# Designing a minibinder for V-type ATP synthase subunit F

The target is V-type ATP synthase subunit F.

Target sequence: MSVAVIGDQTFVTGFELIGAKGFRVREAEEARKVLAELIASERYRLIILPERFTAATAEIRMQVLREGRVWPVFAIVPDLTKIKGKRLDELKSNISFAIGAKLYEE

Starting binder: DSLSDEFEKMAKKFKDKKVQKKALKVAKLADKLEKKLEKDDDDDKKDKKMNILLMVGPGLPILYKNKRIDKELKIEILDNMITTLEEAINQ

Folding the sequences together gives this model.
């Protein structure tokens, strides 16, 4: 599948459920290094990142746009993994927020 | 509004007929999974179903809002969502 996700264990595992290839990192600096490798590989059309890595990856993502590349596309997703998983009303609220949220594209 | 209504509303925004049909199927299956979740009395089964719904939620806006994602990739992602939802419903 040509979709990758970079994040912590919980974030990555969630997106692996819908078919993304997961890349587990612990901090923003590691995310930047992994992102550079994924871009250079040319294997992925879409790379999903949690919002907390926006600043650390911004320059690399902007360079892809400046080069006029069609791939990869970047999706910045709010951190949705704070749910404890046992409250249906909290789940509904987080999903409604994600549906209404402005997902960043650069 | 219910989760089902929100998923269906987003699914109807897709302009390509094949993509929309698959997105509507995702919305229907998510509704069915939500209803099974409400009836389930096993905490582990509930948590698994909740996690699946949580990841389907941002998946639809990603596909709709990112205009640089082509039709083939959208269909591939939607097909994976459908498979995952169908498997979870049968649990």
């Amino acid at each position: 599948m040509s979709v990758a996700v970079i994040g912590d264990q919980t974030f990555v595992t969630g997106f692996e459920l819908i078919g993304a290839k997961g890349f587990r990192v612990r901090e923003a600096e590691e995310a930047r290094k992994v992102l550079a490798e994924l871009i250079a590989s040319e294997r992925y059309r879409l790379i999903i990142l949690p919002e907390r890595f926006t600043a650390a990856t911004a320059e690399i993502r902007m360079q892809v746009l400046r080069e006029g590349r069609v791939w990869p596309v970047f999706a910045i997703v709010p951190d949705l993994t704070k749910i404890k998983g046992k409250r249906l009303d909290e789940l509904k609220s987080n999903i409604s927020f994600a549906i209404g949220a402005k997902l960043y594209e650069e | 509004d219910s989760l089902s209504d929100e998923f269906e509303k987003m699914a109807k925004k897709f302009k390509d007929k094949k993509v929309q049909k698959k997105a509507l199927k995702v919305a229907k299956l998510a509704d069915k999974l939500e209803k099974k979740l409400e009836k389930d009395d096993d905490d582990d089964k509930k948590d698994k179903k909740m996690n699946i719904l949580l990841m389907v939620g941002p998946g639809l806006p990603i596909l709709y809002k990112n205009k640089r994602i082509d039709k083939e990739l959208k269909i591939e992602i939607l097909d994976n969502m459908i498979t995952t939802l169908e498997e979870a419903i049968n649990q």

Every structure and effect on binding described here comes from computation, not experiment.

## Helix 3 and the following loop

Trial 1. Binder L3 contacts target K92 and I95, P61 meets target I99 and L103, and I69 rests on target L46 and V73. What do the binder mutations L3E, P61W and I69W do?

Prediction: The variant scores below the starting design, which remains the parent sequence. W61 reaches target V77 and P78, and W69 adds target A75, but binder P58, N66 and R68 lose contacts. The large rings may displace their neighbours.

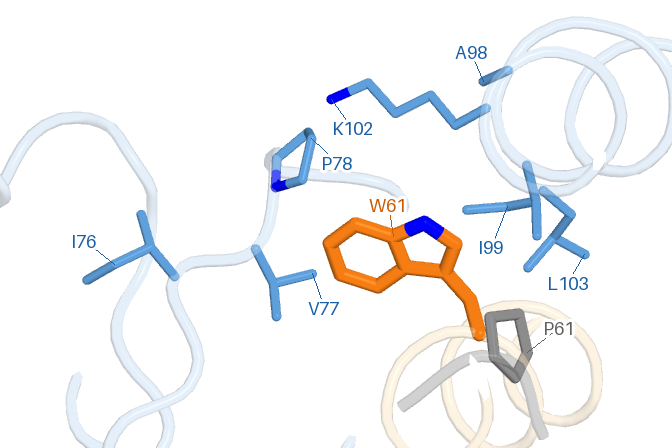
P61W near target V77, P78 and I99, with the old side chain gray, the new one orange and target residues blue. Only one of the repeated predictions is pictured each time, with dashes for its possible hydrogen bonds; some don't hold up in repeat predictions, and the text doesn't count them.

Trial 2. Binder M50 touches target G85, K86 and L91, and N66 target V73 and E105, while binder E6 and N51 make marginal contact. How do E6L, M50K, N51R and N66T fare?

Prediction: They underperform in silico. K50 hydrogen-bonds to the backbone of target G85 and K86, but binder T66 and I69 lack contact with target V73. Positive charge beside target K86 may also be unwelcome.

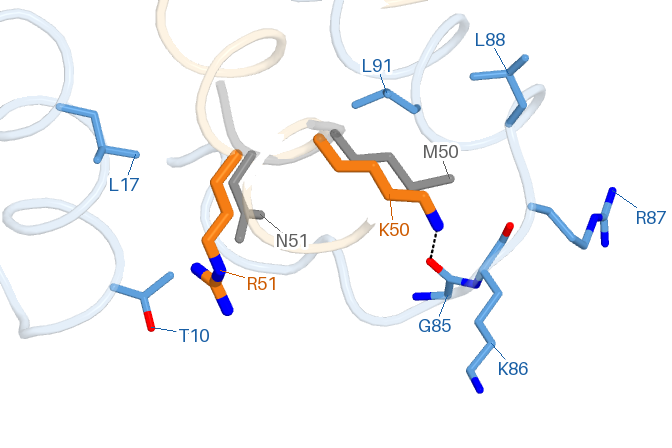
M50K and N51R near target L17, G85, K86 and L91.

Trial 3. Binder D70 forms a salt bridge with target R45, L3 contacts target K92 and I95, and binder D47 and E72 are peripheral. What follows from L3F, D47N, D70F and E72I?

Prediction: Predicted affinity is far lower, and the binder cannot be placed reliably. Removing the salt bridge is one possible cause.

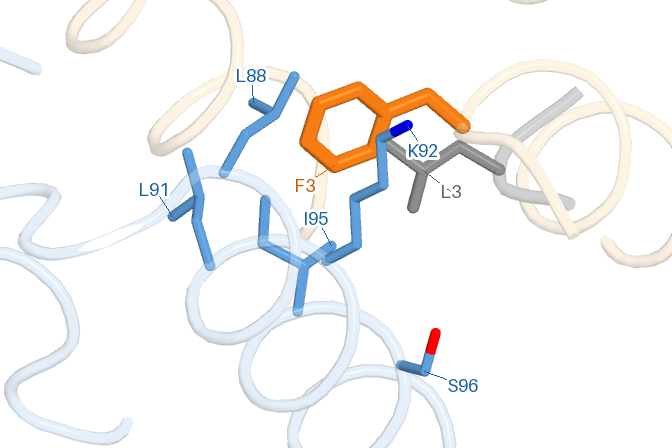
L3F near target K92 and I95.

Trial 4. Binder L3 contacts target K92 and I95, M55 covers target G14 and F15, and R68 hydrogen-bonds to the backbone of target R69 and V70. What about L3F, M55A and R68D?

Prediction: Predicted affinity is essentially unchanged, and the parent sequence stays. A55 keeps its contacts and adds target I18, while D68 loses the hydrogen bonds. Both long side chains seem dispensable, although opposing effects could cancel.

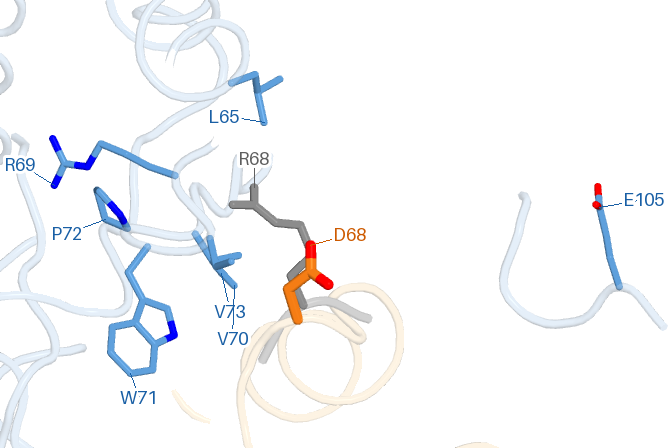
R68D near target R69, V70 and V73.

Trial 5. In binder helix 3, M55 covers target G14 and F15, V56 grazes target I18, and P61 meets target I99 and L103. What do M55G, V56A and P61R do?

Prediction: The variant is predicted to bind more tightly and becomes the parent sequence. R61 hydrogen-bonds to the backbone of target I99 while lying against that residue. G55 makes little contact, but binder P58 and I62 now reach target F15. Less bulk may let the helix settle while arginine anchors it, though no mutation is tested alone.

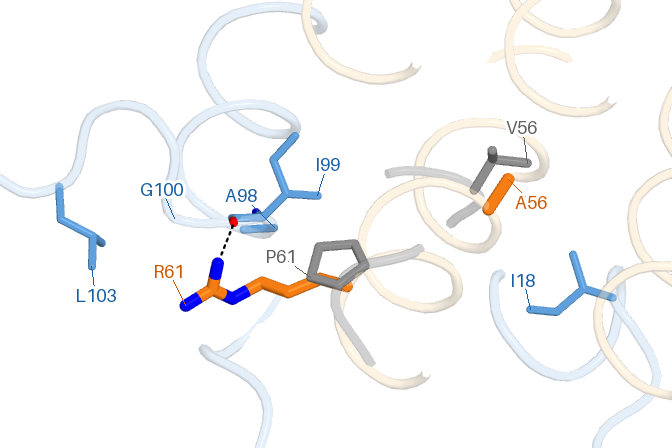
P61R and V56A near target I18, A98 and I99.

## Helix 3 and the surrounding helices

Trial 6. Binder L3, I52 and E76 touch target I95, L17 and M1 respectively, and G57 skims target I99. How do L3I, I52L, G57R and E76R fare?

Prediction: They score about level with the parent sequence and are not kept. R57 leans on target I99, but R76 approaches the like charge of target R45, and binder T84 loses a hydrogen bond. Gains and losses may balance.

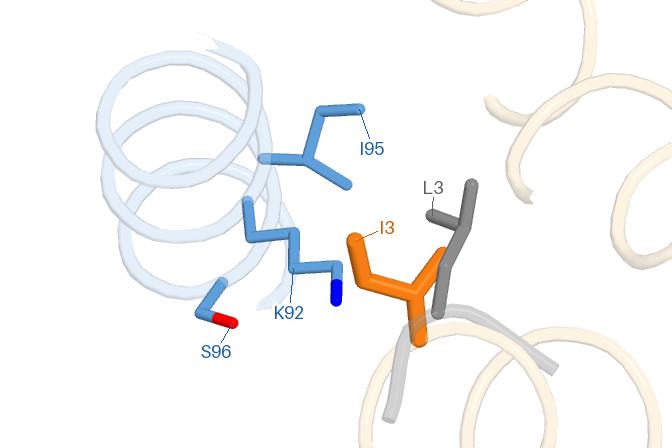
L3I near target K92, I95 and S96.

Trial 7. Binder M10 brushes target I99, P58 rests on target F15, and R68 bonds to the target backbone. What happens with M10F, P58Y and R68L?

Prediction: The set is predicted to impair binding. Y58 adds target V77, L80 and A98, and F10 engages target I99, while L68 loses the hydrogen bonds. Since trial 4 tolerates that loss, the contacts offer no clear explanation.

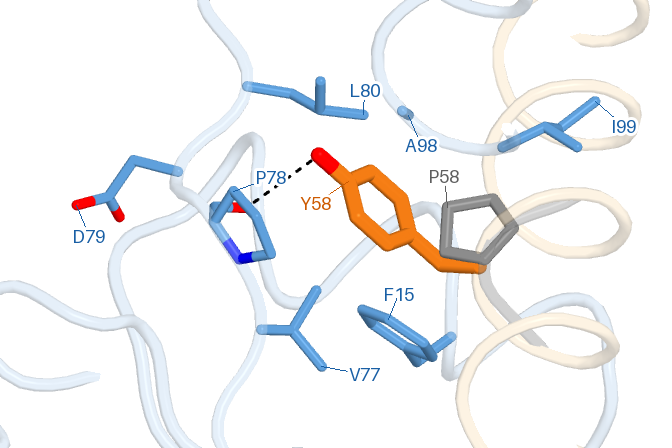
P58Y near target F15, V77, L80 and A98.

Trial 8. Binder R61 bonds to the backbone of target I99, while L73 and N80 in binder helix 4 touch target R45 and M1 respectively. What do R61F, L73D and N80M do?

Prediction: The variant scores far below the parent sequence. D73 gains a salt bridge with target R45, but F61 leaves target I99 for K102. A phenyl ring cannot replace arginine's hydrogen bond, which plausibly contributes.

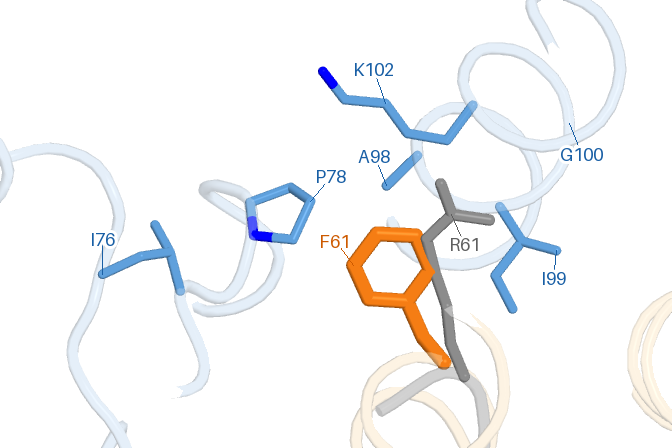
R61F near target I99 and K102.

Trial 9. Binder E34 pairs with target K92, L54 contacts target I83, L91 and I95, and I69 sits on target L46 and V73. Binder D16 has no steady partner. What about D16N, E34F, L54I and I69D?

Prediction: Binding is predicted to be much weaker, and no dependable model of the complex emerges. Likely costs include deleting a salt bridge and placing a charge against a hydrophobic patch.

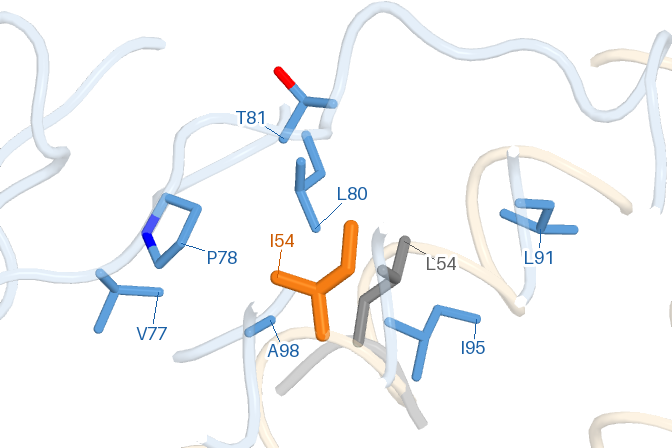
L54I near target L80, L91 and I95.

Trial 10. Binder L54 contacts target I83, L91 and I95, while binder K48 and A56 graze target L17 and I18 respectively. How do K48Y, L54N and A56V fare?

Prediction: Computed binding is about the same, so the parent sequence stands. N54 keeps target I83 and hydrogen-bonds to the backbone of target T81, perhaps offsetting lost hydrophobic contact. Binder Y48 and V56 find no lasting partners.

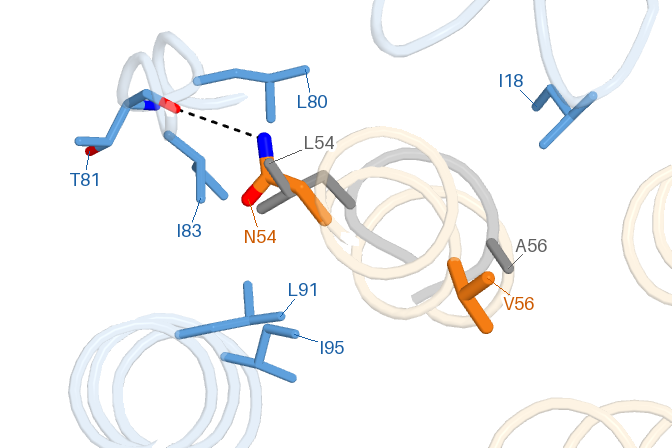
L54N and A56V near target I18, T81 and I83.

Trial 11. Binder N51 skims target T13, G14 and L17, L54 meets target I83, L91 and I95, L73 touches target R45, and N80 target M1. What follows from N51H, L54I, L73W and N80Y?

Prediction: Predicted affinity is lower. All three rings find new contacts, but binder D70 loses its salt bridge, I69 loses target L46, and I77 loses target V3. Extra bulk on helix 4 may unseat the adjoining loop.

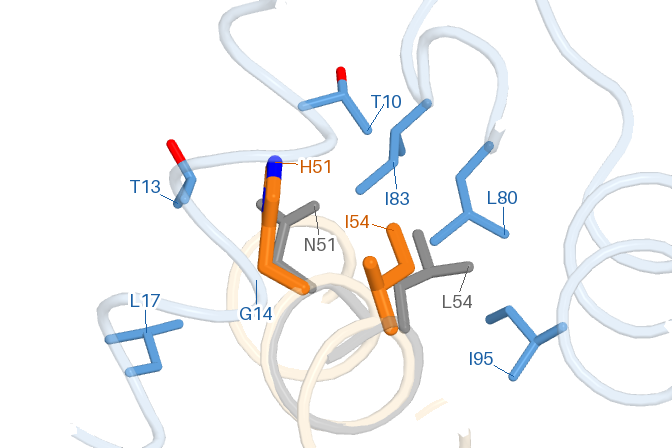
L54I and N51H near target T10, T13, I83 and I95.

Trial 12. Binder E34 pairs with target K92, binder K48 and I52 lie by target L17, and R68 bonds to the target backbone. What do E34Y, K48F, I52W and R68V do?

Prediction: They underperform badly in silico. Y34 turns to target L88 and L91, binder E38 also loses its salt bridge to target K92, and W52 makes only glancing contact. Losing both acidic partners of that lysine may be costly.

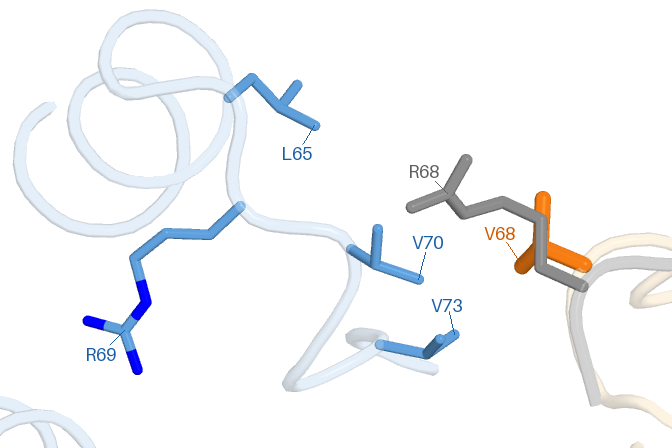
R68V near target R69, V70 and V73.

Trial 13. Binder E34 pairs with target K92, R61 holds target I99, and E76 touches target M1. What happens with E34D, R61T and E76V?

Prediction: The variant is predicted to bind far more weakly. D34 preserves the salt bridge, but T61 contacts target L103 instead of I99, and V76 hardly reaches target M1. Threonine is probably too short to reproduce arginine's hydrogen bond.

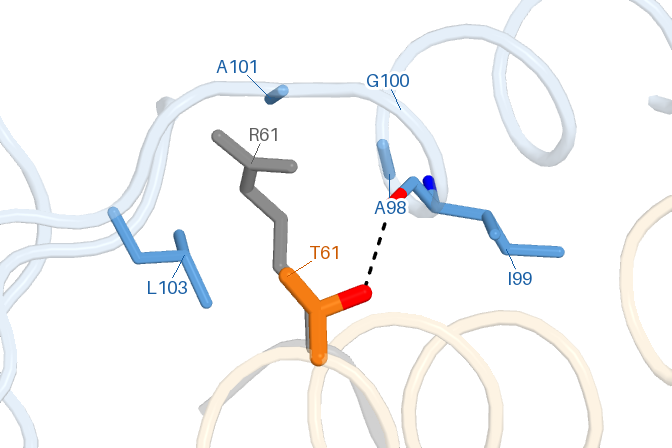
R61T near target I99 and L103.

## Along the face of helix 3

Trial 14. Binder M50 and L54 share target L91, N66 touches target V73, and E6 brushes target S96, I99 and A101. How do E6F, M50K, L54I and N66I fare?

Prediction: They score below the parent sequence. K50 again bonds to the backbone of target G85 and K86, while I66 shifts to target A75 and E105 and binder E38 loses its salt bridge. As in trial 2, either the added lysine or the altered loop could contribute.

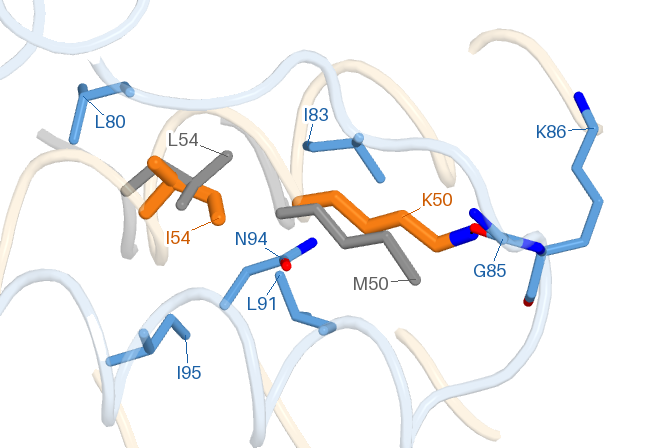
L54I and M50K near target G85, K86, L91 and I95.

Trial 15. Binder E6 lies near target S96, binder M50 and L54 contact target L91, and P58 rests on target F15. What about E6D, M50A, L54I and P58Y?

Prediction: The variant roughly matches the parent sequence in silico and is not adopted. D6 hydrogen-bonds to target S96, I54 and Y58 both reach target A98, and A50 makes little contact. Apparently I54 and Y58 can be accommodated, so neither clearly explains the earlier losses.

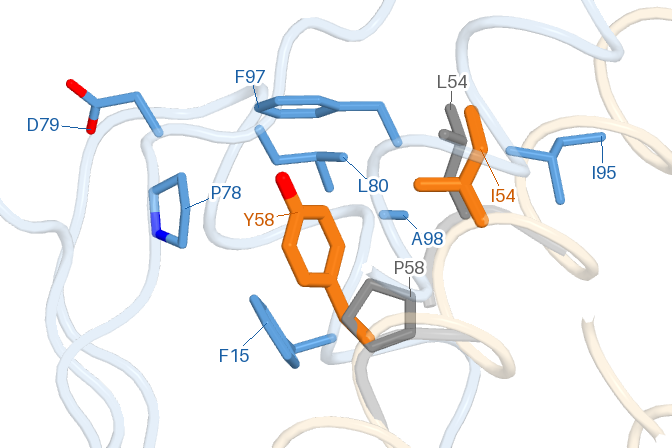
P58Y and L54I near target F15, L80, I95 and A98.

Trial 16. Binder L54 contacts target I83, L91 and I95, N66 touches target V73, and E76 target M1. What do L54I, N66G and E76K do?

Prediction: They are predicted to impair binding severely, leaving the binder's placement uncertain. Other trials tolerate I54 or a positive charge at binder position 76, so glycine loosening the loop is a reasonable but unproven explanation.

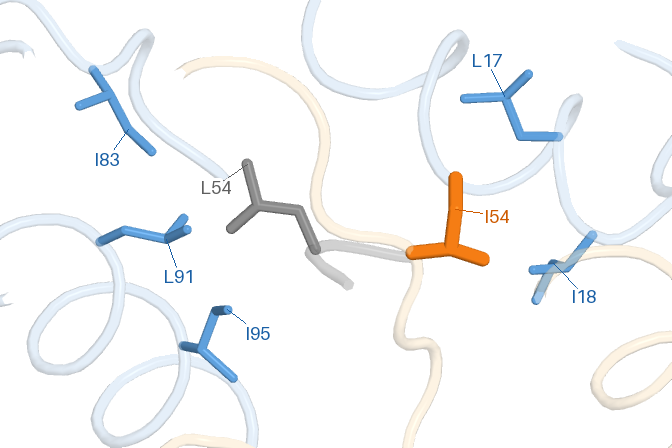
L54I near target I83, L91 and I95, with the variant laid onto the earlier design's pose.

Trial 17. Binder M50 contacts target L91, N51 skims target T13, G14 and L17, and M81 touches target I18. Binder D47 has no steady partner. How do D47E, M50E, N51Q and M81I fare?

Prediction: The variant outperforms the parent sequence in silico and replaces it. Q51 settles against target T13, E50 and I81 keep their predecessors' partners, and binder helix 1 gains contacts with target K92, S96 and I99. Glutamine's longer reach may help, as may negative charge near target K86, although no new salt bridge appears.

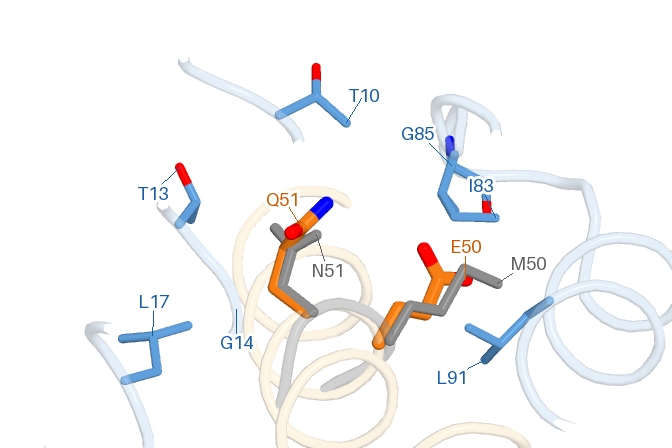
M50E and N51Q near target T13, G85 and L91.

Trial 18. Binder Q51 touches target T13, R61 bonds to the backbone of target A98 and I99, and I69 contacts target L46 and V73. What follows from Q51N, R61A and I69P?

Prediction: Predicted affinity is much lower. A61 cannot form those hydrogen bonds, P69 loses target L46, and N51 leaves target T13. All three side chains lose reach, and each may contribute.

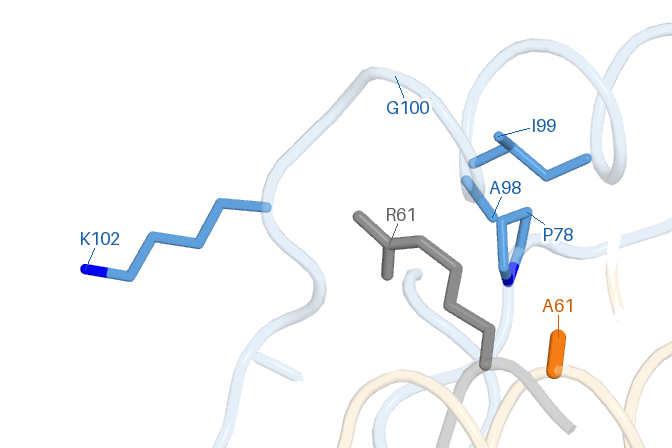
R61A near target A98 and I99.

## What this target wants from a binder

The best design comes from trial 17 and scores far above the start. It carries M55G, V56A and P61R together with D47E, M50E, N51Q and M81I.

Final binder: DSLSDEFEKMAKKFKDKKVQKKALKVAKLADKLEKKLEKDDDDDKKEKKEQILLGAGPGLRILYKNKRIDKELKIEILDNIITTLEEAINQ

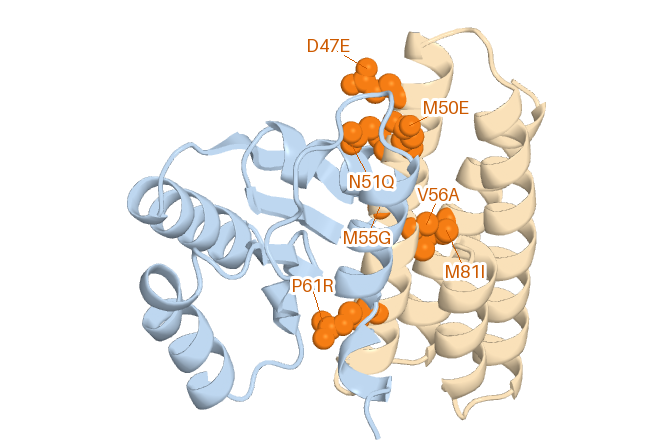
The final complex, with the target pale blue, the binder pale orange and side chains that differ from the start shown as orange spheres.

Because mutations always come in groups, the preferences at single positions are inferences. The predictions favor arginine at binder position 61, hydrogen-bonding to the backbone of target A98 and I99. Every set that replaces it scores far lower. They also favor small residues at binder positions 55 and 56, with binder P58 and I62 against target F15.

Hydrophobic side chains carry much of the modelled interface. Binder I62 also covers target L46, I48, A75 and V77, I69 meets target L46 and V73, L54 meets target L91 and I95, and I81 meets target I18. Around these, the predictions favor acidic binder E34 and D70 opposite target K92 and R45, and the combination containing binder E50 and Q51.

They disfavor sets that put lysine at binder position 50, replace binder N66, I69 or L73, or introduce rings in place of those salt-bridging acids. Extra aromatic bulk often creates contacts, yet no set that adds it is predicted to improve binding.